Interviewer: Which surface of the target does the binder cover?

Designer: The target is a bacterial DinB family protein. The starting antibody Fv covers a mostly nonpolar patch where a loop runs into a proline-rich helical turn, and reaches a neighbouring loop. All structures and outcomes here are model predictions, with nothing measured in an assay.

Interviewer: The target sequence is: MHRDELLASPLAFMPPARLLDGLTAEDAARTIPGVQHSIVEILAHMVYWQAWFLNRCQGVAAPMAAHAAEGWPEVTAADWDPLRAQFLSGLQRAVELPEDGRVTPPIEFPPLAEYTFNDAITHIAQHNAHHLGQIVILRQVMNLWPPPEGSYTW

The starting antibody, numbered sequentially along each chain, is: VH: QVQLQESGPGLVKPSETLSLTCTVSGYLILSGNFWGWIRQPPGKGLEWIGSINHKGITMYNPSLKTRVTISVDTSKNQFSLKLSSVTAADTAVYYCARHLGDSFIPPFFFSDEFDIWGQGTMVTVSS VL: QSALTQPPSASGSPGQSVTISCTGTSSDVGGGYDVSWYQQHPGKAPKLMIYEVSKRPSGVPDRFSGSKSGNTASLTVSGLQAEDEADYYCSSRTEKFVIVFGGGTKLTVL

The predicted pose of the binder on its target:
């Protein structure tokens, strides 16, 4: 299975670029009763962990989060377009990582200490799939589905 | 309901190895939590010894690391403690405990809190 | 790893409030890491009373509360009852995932 199919190209669902297209900043920031996070907050969370893993793969010692809340930065509607651009460019950076790379220095949390670049990519891909699924449902609830290029499966 | 039970010899001679097993019921070690050993000398406070997960990944108290081995047997749903070269200072009640199941980086269950404890077992180091 | 510092004892009368401190360093409590509190009655295993600084497990009364400022965490027990007489331990961790406990505080209800 190729990295581009895990991260950016269609395999089990549409490309993330299409999935995220056609949202205004205001709609991405809308709160929905009973839902813990807006679309822009979910994307910021995805960008946080993607950037963290990419920095670690590129030899930048990004700090370990002290607790889960650090992965949920405060954001507003104004952050939507920059975060979407960062997310999509980060997918390309992840696809382009060397195939035989190992995260150096090792991640301080022992279960992740021997991560390769492929382990980090698999982690990002699983995490993205989970949260992109949440974004699809939120767009549907808000009557903002499908994106402009359409949807093949729903 | 989740229960943890410590078992092993209550008396160990100096310089020998203390060996304990924790049996987990009502919950699978394969679920990914960390499982810890904590001890308490008579009349004294709590000391974390170390912890292990289902993959055998361990974290140890640096003060004990050279003498401690923690292992897991997922097929028996058990984890175990060995403490080598014991002295009278190792006399304590030994507890096994489950780490609260939350993760700082998904998908691992890790927390520095212990939500379920065994009853504890007294181990005396004496001639 | 440094132990966390707690007063060796604390006391209060029924119905009053008592606060127990837990002082660490910038490497644990002051490093943004969570703090937990355990209650231990004689001959019994510890029981988790507070986790993530201020959260209570199900079944723990709301008269137990936790807070943190800088290098110091606090457990407050309000509306003291006879059954609150016990030893109390704080706990945190370091950035290297080393779990540390306080020395314990014996709470006496007068």
């Amino acid at each position: 299975m190729h990295r581009d199919e895990l991260l950016a190209s269609p395999l089990a669902f549409m490309p993330p670029a299409r999935l995220l297209d056609g949202l205004t900043a205001e709609d991405a920031a809308r709160t929905i009763p009973g839902v813990q996070h807006s679309i822009v907050e979910i994307l910021a969370h995805m960008v946080y962990w993607q950037a963290w893993f990419l920095n670690r793969c590129q030899g930048v010692a990004a700090p370990m989060a002290a607790h889960a809340a650090e992965g949920w930065p405060e954001v507003t509607a104004a952050d939507w377009d920059p975060l979407r651009a960062q997310f999509l460019s980060g997918l390309q950076r992840a696809v382009e990582l060397p195939e035989d790379g190992r995260v150096t220095p090792p991640i301080e949390f022992p279960p992740l200490a021997e991560y390769t670049f492929n382990d980090a990519i698999t982690h990002i891909a699983q995490h993205n799939a989970h949260h992109l699924g949440q974004i699809v449902i939120l767009r549907q609830v808000m009557n903002l589905w499908p994106p402009p290029e359409g949807s093949y499966t729903w | 309901q989740v229960q943890l039970q410590e078992s092993g010899p209550g008396l160990v001679k100096p310089s020998e190895t203390l060996s304990l097993t924790c049996t987990v019921s009502g919950y699978l070690i394969l679920s990914g939590n960390f499982w810890g050993w904590i001890r308490q000398p008579p009349g004294k406070g709590l000391e974390w010894i170390g912890s292990i997960n289902h993959k055998g990944i361990t974290m140890y108290n640096p003060s004990l690391k050279t003498r401690v081995t923690i292992s897991v047997d997922t097929s028996k749903n058990q984890f175990s403690l060995k403490l080598s070269s014991v002295t009278a200072a190792d006399t304590a009640v030994y507890y096994c405990a489950r780490h609260l199941g939350d993760s700082f980086i998904p998908p691992f269950f890790f927390s520095d809190e212990f939500d379920i404890w065994g009853q504890g077992t007294m181990v005396t180091v004496s001639s | 790893q440094s132990a966390l510092t707690q007063p060796p004892s604390a006391s209060g009368s029924p119905g009053q409030s008592v606060t127990i401190s837990c002082t660490g360093t910038s490497s644990d409590v002051g490093g943004g890491y969570d703090v937990s509190w355990y209650q231990q009655h004689p001959g019994k295993a510890p029981k988790l009373m507070i986790y993530e600084v201020s959260k209570r497990p199900s079944g723990v009364p709301d008269r137990f509360s936790g807070s943190k400022s800088g290098n110091t965490a606090s457990l407050t027990v309000s509306g003291l009852q006879a059954e609150d007489e016990a030893d109390y331990y704080c706990s945190s961790r370091t950035e290297k995932f080393v779990i540390v406990f306080g020395g314990g505080t014996k709470l006496t209800v007068l």

What touches what?

Designer: Heavy-chain Phe34, Ile57 and Met59 gather around target Pro110 and Pro111. Heavy-chain Phe108 and Phe110 and light-chain Phe97 meet target Phe109, while light-chain Tyr33 rests on target Ala66.

Interviewer: The first candidate swaps heavy-chain Ile105 to Asp, in CDR-H3. What happens?

Designer: Computed binding goes up, making this the running best. The isoleucine has no steady partner, whereas aspartate hydrogen-bonds to target His45 and His127. A carboxylate probably suits these polar helical residues better than a hydrocarbon does.

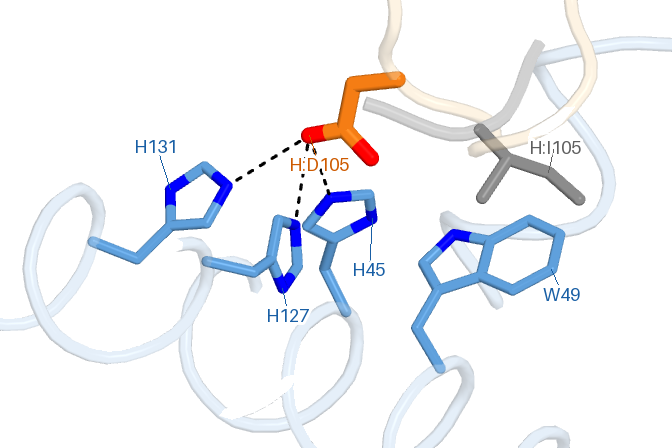
Heavy-chain Ile105 to Asp near target His45, Trp49, His127 and His131, with the old side chain gray (overlaid on the new pose), the new one orange and target residues blue. In every panel, a dashed line is a polar contact in that particular model; the text follows the consensus of the predictions, so the two can differ.

Interviewer: And heavy-chain Phe110 to Ile, in the same loop?

Designer: Computed binding goes down sharply, so the running best stays. Both side chains touch target Phe109, but heavy-chain Met59 loses its contact with that residue. A flat ring may organise this cluster better than a branched chain.

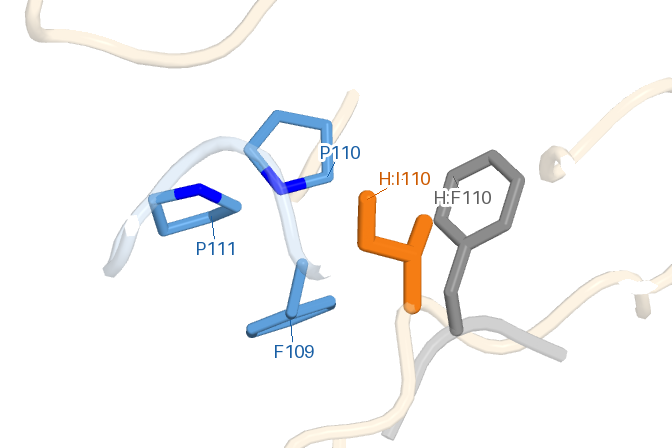
Heavy-chain Phe110 to Ile beside target Phe109, Pro110 and Pro111.

Interviewer: What about heavy-chain Ile57 to Gly, in CDR-H2?

Designer: That is expected to hurt, and it is dropped. Isoleucine lies against target Pro110 and Pro111, while glycine only grazes Pro111. The proline rings seem to need nonpolar cover. Light-chain Asp34 also loses its hydrogen bond to target His67.

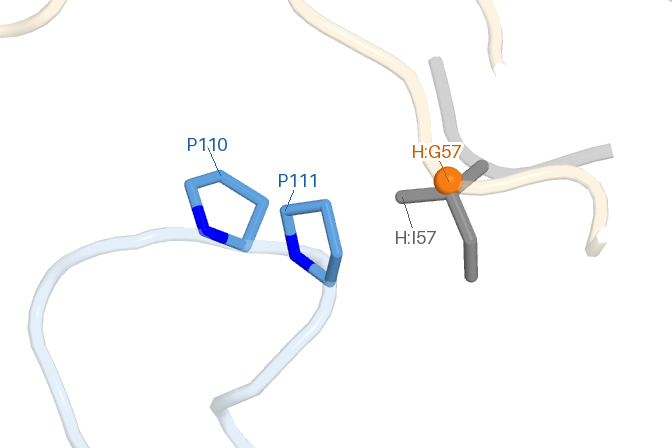
Heavy-chain Ile57 to Gly beside target Pro110 and Pro111.

Interviewer: Suppose heavy-chain Asn53 to Phe comes with heavy-chain Pro106 to Phe?

Designer: This is expected to be a stronger binder, and both swaps join the running best. Position 53, in CDR-H2, only brushes target Pro111 either way. At 106, proline touches target Trp49, while phenylalanine extends across Ala65, Ala66, His67 and Ala68 too. Light-chain Gly32 replaces Asp34 in bonding to target His67, through a backbone hydrogen bond. The wider coverage could explain the gain, but the swaps are not separated here.

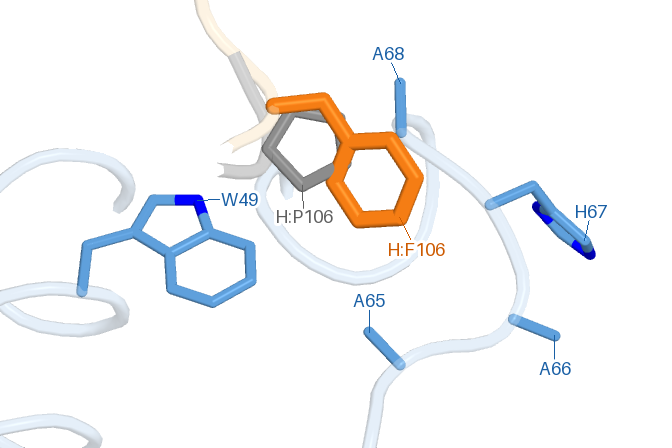
Heavy-chain Pro106 to Phe with target Trp49, Ala65, Ala66, His67 and Ala68.

Interviewer: How about heavy-chain Asp105 to Asn with light-chain Gly32 to Thr?

Designer: Computed binding goes down a long way, and neither is kept. Aspartate in the running best hydrogen-bonds to target His45, His127 and His131, but neutral asparagine finds no stable contact. The CDR-L1 threonine preserves the backbone bond to target His67. I suspect the lost charge, though either swap could contribute.

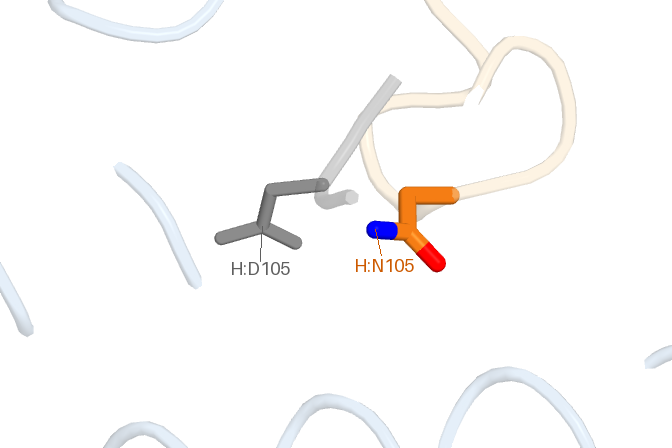
Heavy-chain Asp105 to Asn, with the old binder overlaid on the new pose and no target residue close enough to draw.

Interviewer: What does heavy-chain Asp105 to Ile do alone?

Designer: It is expected to hurt badly, so aspartate stays. The histidine bonds vanish and the pose shifts. Heavy-chain Phe106 leaves target Ala65, His67 and Ala68 for Phe53, His123 and His127. This single swap suggests that the aspartate helps hold the whole loop in position.

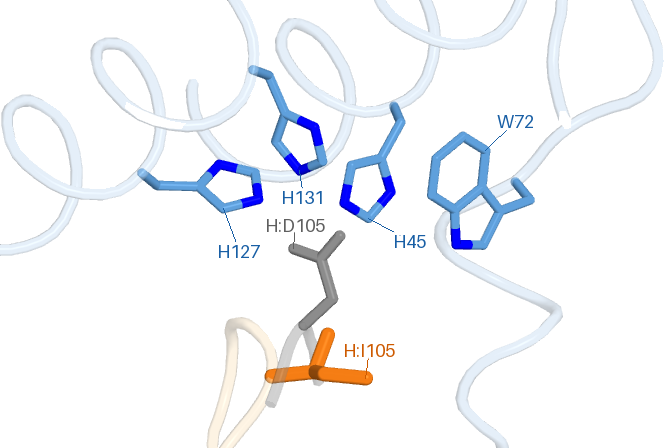
Heavy-chain Asp105 to Ile with target His45, Trp72, His127 and His131.

Interviewer: And heavy-chain Asp105 to Ile together with heavy-chain Phe106 to Pro?

Designer: That is expected to be a much weaker binder, and it is set aside. The pose moves again. Isoleucine leans on target His127 without hydrogen bonding, and proline only skims target Trp49, Phe53 and His123. Restoring these starting residues apparently sacrifices both polar anchoring and broad packing.

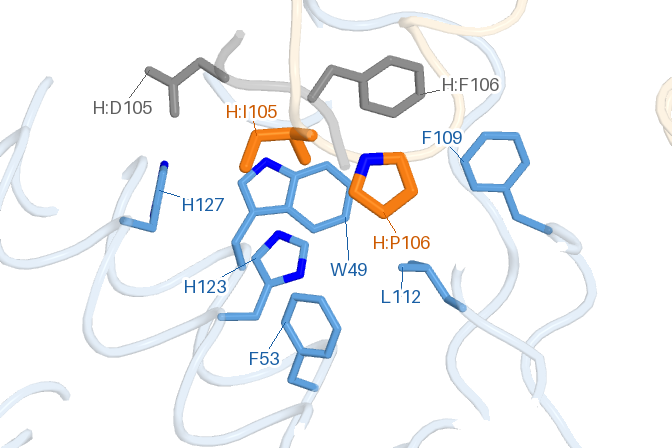
Heavy-chain Phe106 to Pro and Asp105 to Ile, with the old binder overlaid on the new pose, near target Trp49, Phe53, Phe109, Leu112, His123 and His127.

Interviewer: What if heavy-chain Asp105 to Asn is paired with heavy-chain Phe108 to Tyr?

Designer: Computed binding goes down steeply, leaving the running best unchanged. Tyrosine keeps phenylalanine's place among target Trp49, Trp52, Met64, Ala65, Phe109 and Leu112, adding a hydrogen bond to the Ala65 backbone. Asparagine bonds to target His131 and, through backbone, to Trp49, but the bonds to His45 and His127 are gone. That loss may outweigh the additions, although tyrosine's own effect is unknown.

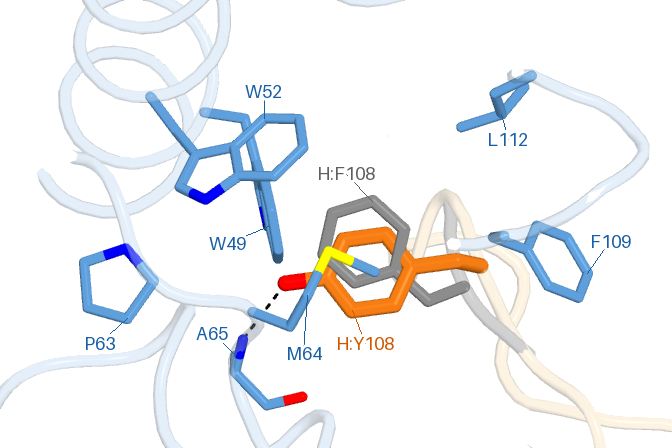
Heavy-chain Phe108 to Tyr among target Trp49, Trp52, Pro63, Met64, Ala65, Phe109 and Leu112.

Interviewer: How does heavy-chain Ser103 to Asp, also in CDR-H3, fare?

Designer: It is expected to help, and becomes the running best. Serine just grazes target Ala68 and aspartate has no steady partner, so direct contacts don't explain it. Elsewhere, heavy-chain Phe109 now meets target Phe109, light-chain Phe97 meets target Glu108, and light-chain Asp34 takes back the target His67 bond from Gly32. The benefit may be indirect.

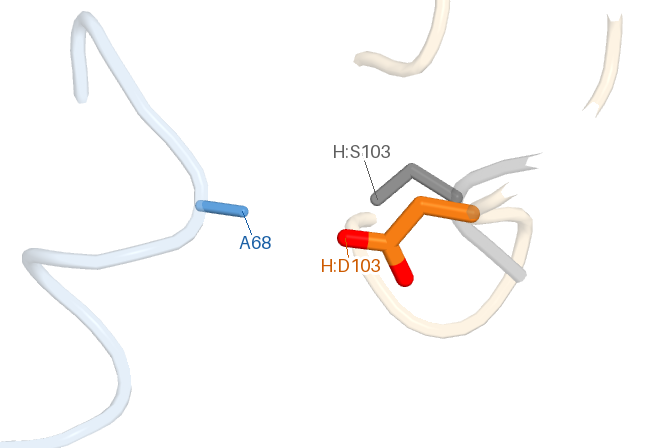
Heavy-chain Ser103 to Asp near target Ala68.

Interviewer: What about heavy-chain Met59 to Ser plus heavy-chain Phe108 to His?

Designer: Computed binding goes down heavily, and both are discarded. Methionine, in CDR-H2, covers target Phe109 and Pro110, but serine hardly reaches Pro110. Histidine gives up the pocket around target Trp49 and Trp52, only brushing Phe109. Both swaps put smaller, polar groups against greasy surfaces, so either could be responsible.

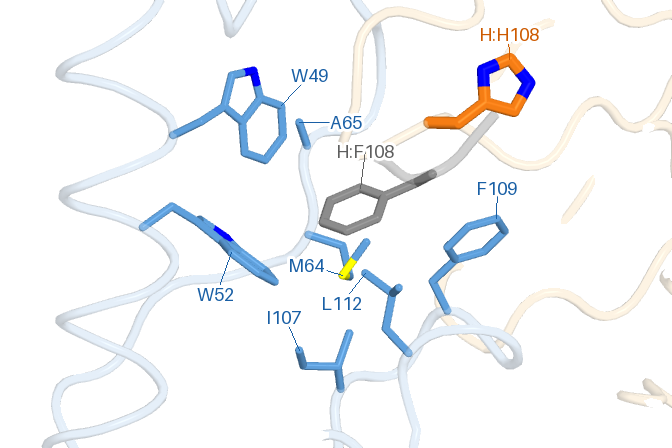
Heavy-chain Phe108 to His with target Trp49, Trp52, Met64, Ala65, Ile107, Phe109 and Leu112.

Interviewer: And heavy-chain Asp105 to Glu with heavy-chain Phe108 to Ile?

Designer: The pair is expected to hurt greatly, so the running best stands. Glutamate keeps the bonds to target His45, His127 and His131, but isoleucine retains only target Phe109 from the pocket. Heavy-chain Phe106 also slides off the target loop around His67. The underfilled pocket is a plausible cause, though the longer glutamate might displace the loop too.

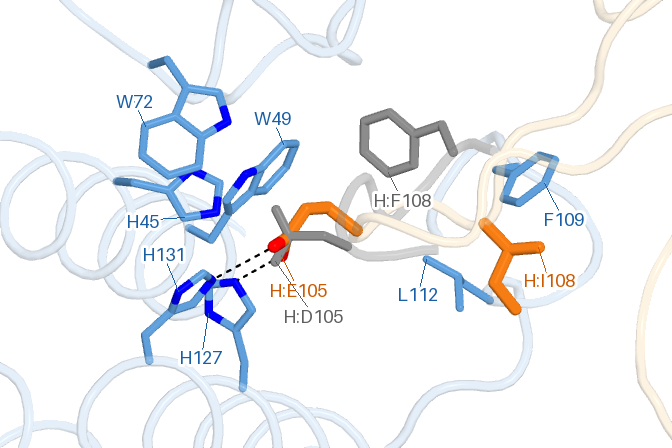
Heavy-chain Asp105 to Glu and Phe108 to Ile with target His45, Trp49, Trp72, Phe109, Leu112, His127 and His131.

Interviewer: What comes of heavy-chain Phe106 to Leu?

Designer: It is expected to be a far weaker binder, and phenylalanine stays. Leucine holds target Trp49 and Ala68 but misses Ala65 and His67, and heavy-chain Asp105 loses its histidine bonds. The neighbouring binder positions seem to depend on each other.

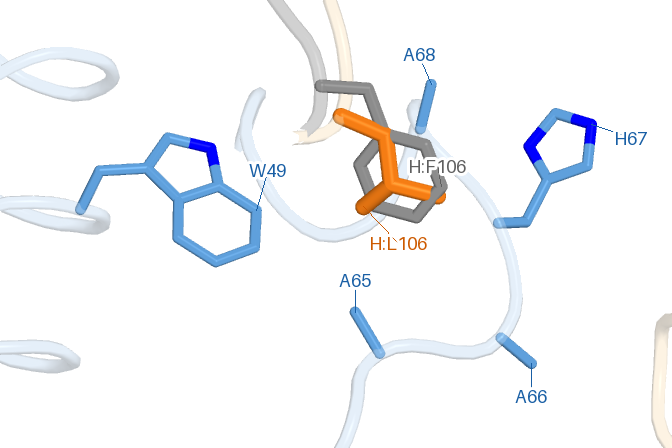
Heavy-chain Phe106 to Leu beside target Trp49, Ala65, Ala66, His67 and Ala68.

Interviewer: And heavy-chain Phe106 to His with heavy-chain Pro107 to Trp?

Designer: Computed binding goes down by a large margin, and neither carries forward. Proline sits on target Trp49 and Phe53, whereas tryptophan enters the pocket lined by Trp52 and Met64. Heavy-chain Phe108 now reaches target Ala66, His67 and Ala68, and the new histidine turns toward target His123 and His127. The loop appears to slip out of register, and heavy-chain Asp105 loses its histidine bonds.

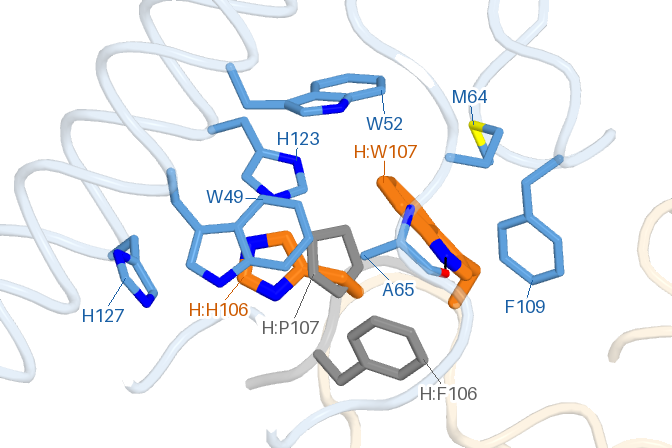
Heavy-chain Pro107 to Trp and Phe106 to His with target Trp49, Trp52, Met64, Ala65, Phe109, His123 and His127.

Interviewer: What about heavy-chain Phe106 to Met?

Designer: This is expected to hurt severely and is not kept. Methionine touches the same target residues, Trp49, Ala65, His67 and Ala68, although heavy-chain Phe109 loses target Phe109. The contacts hardly explain so large a drop. Perhaps a rigid ring fits better than a flexible chain.

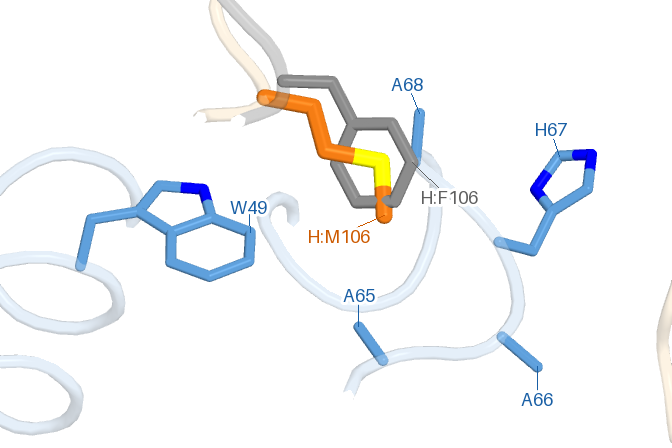
Heavy-chain Phe106 to Met beside target Trp49, Ala65, Ala66, His67 and Ala68.

Interviewer: And heavy-chain Thr58 to Arg, in CDR-H2?

Designer: Computed binding goes down markedly, so threonine remains. It only skims target Pro110, and arginine makes no lasting contact. Yet the pose shifts, with heavy-chain Ile57 losing target Pro110 and heavy-chain Met59 losing target Phe109. The long, charged side chain may unsettle its neighbours.

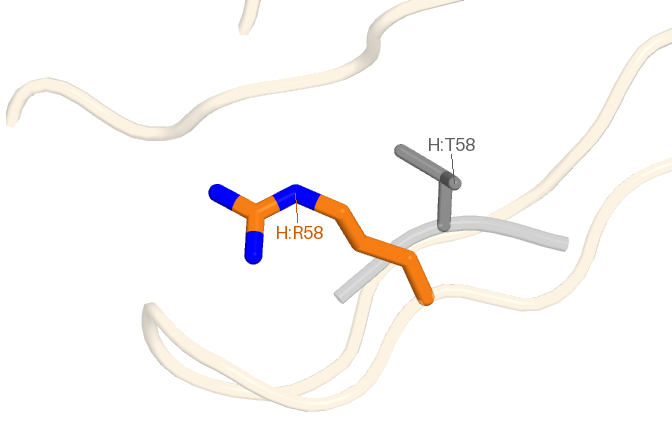
Heavy-chain Thr58 to Arg, with no target residue close enough to draw.

Interviewer: Which design comes out best overall?

Designer: The one carrying heavy-chain Asn53 to Phe, Ser103 to Asp, Ile105 to Asp and Pro106 to Phe. It is expected to be a much stronger binder than the start, with a confidently predicted interface. Its sequence is: VH: QVQLQESGPGLVKPSETLSLTCTVSGYLILSGNFWGWIRQPPGKGLEWIGSIFHKGITMYNPSLKTRVTISVDTSKNQFSLKLSSVTAADTAVYYCARHLGDDFDFPFFFSDEFDIWGQGTMVTVSS VL: QSALTQPPSASGSPGQSVTISCTGTSSDVGGGYDVSWYQQHPGKAPKLMIYEVSKRPSGVPDRFSGSKSGNTASLTVSGLQAEDEADYYCSSRTEKFVIVFGGGTKLTVL

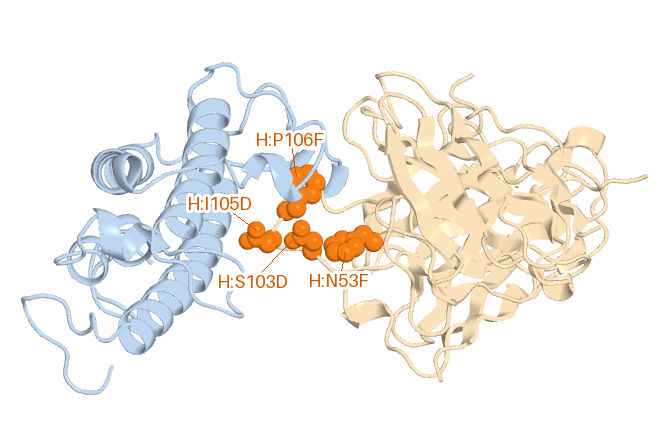
The whole final complex, with the target pale blue, the binder pale orange and side chains that differ from the start as orange spheres.

Interviewer: So what does this target want from a binder?

Designer: The predictions favor a carboxylate at heavy-chain 105, facing target His45, His127 and His131, with aspartate the best supported. They favor phenylalanine at heavy-chain 106, spanning target Trp49 and the His67 loop, then heavy-chain Pro107, and heavy-chain Phe108 filling the pocket by target Trp52. Target Phe109, Pro110 and Pro111 suit nonpolar cover from heavy-chain Phe110, Ile57 and Met59. Heavy-chain Asp103 is favored for unclear reasons.

On the heavy chain, the predictions argue against losing the charge at 105, replacing the rings at 106 or 110 with aliphatic chains, stripping the side chain from 57, or placing arginine at 58. Smaller residues at 108 also look unfavorable, though that evidence comes only from paired swaps.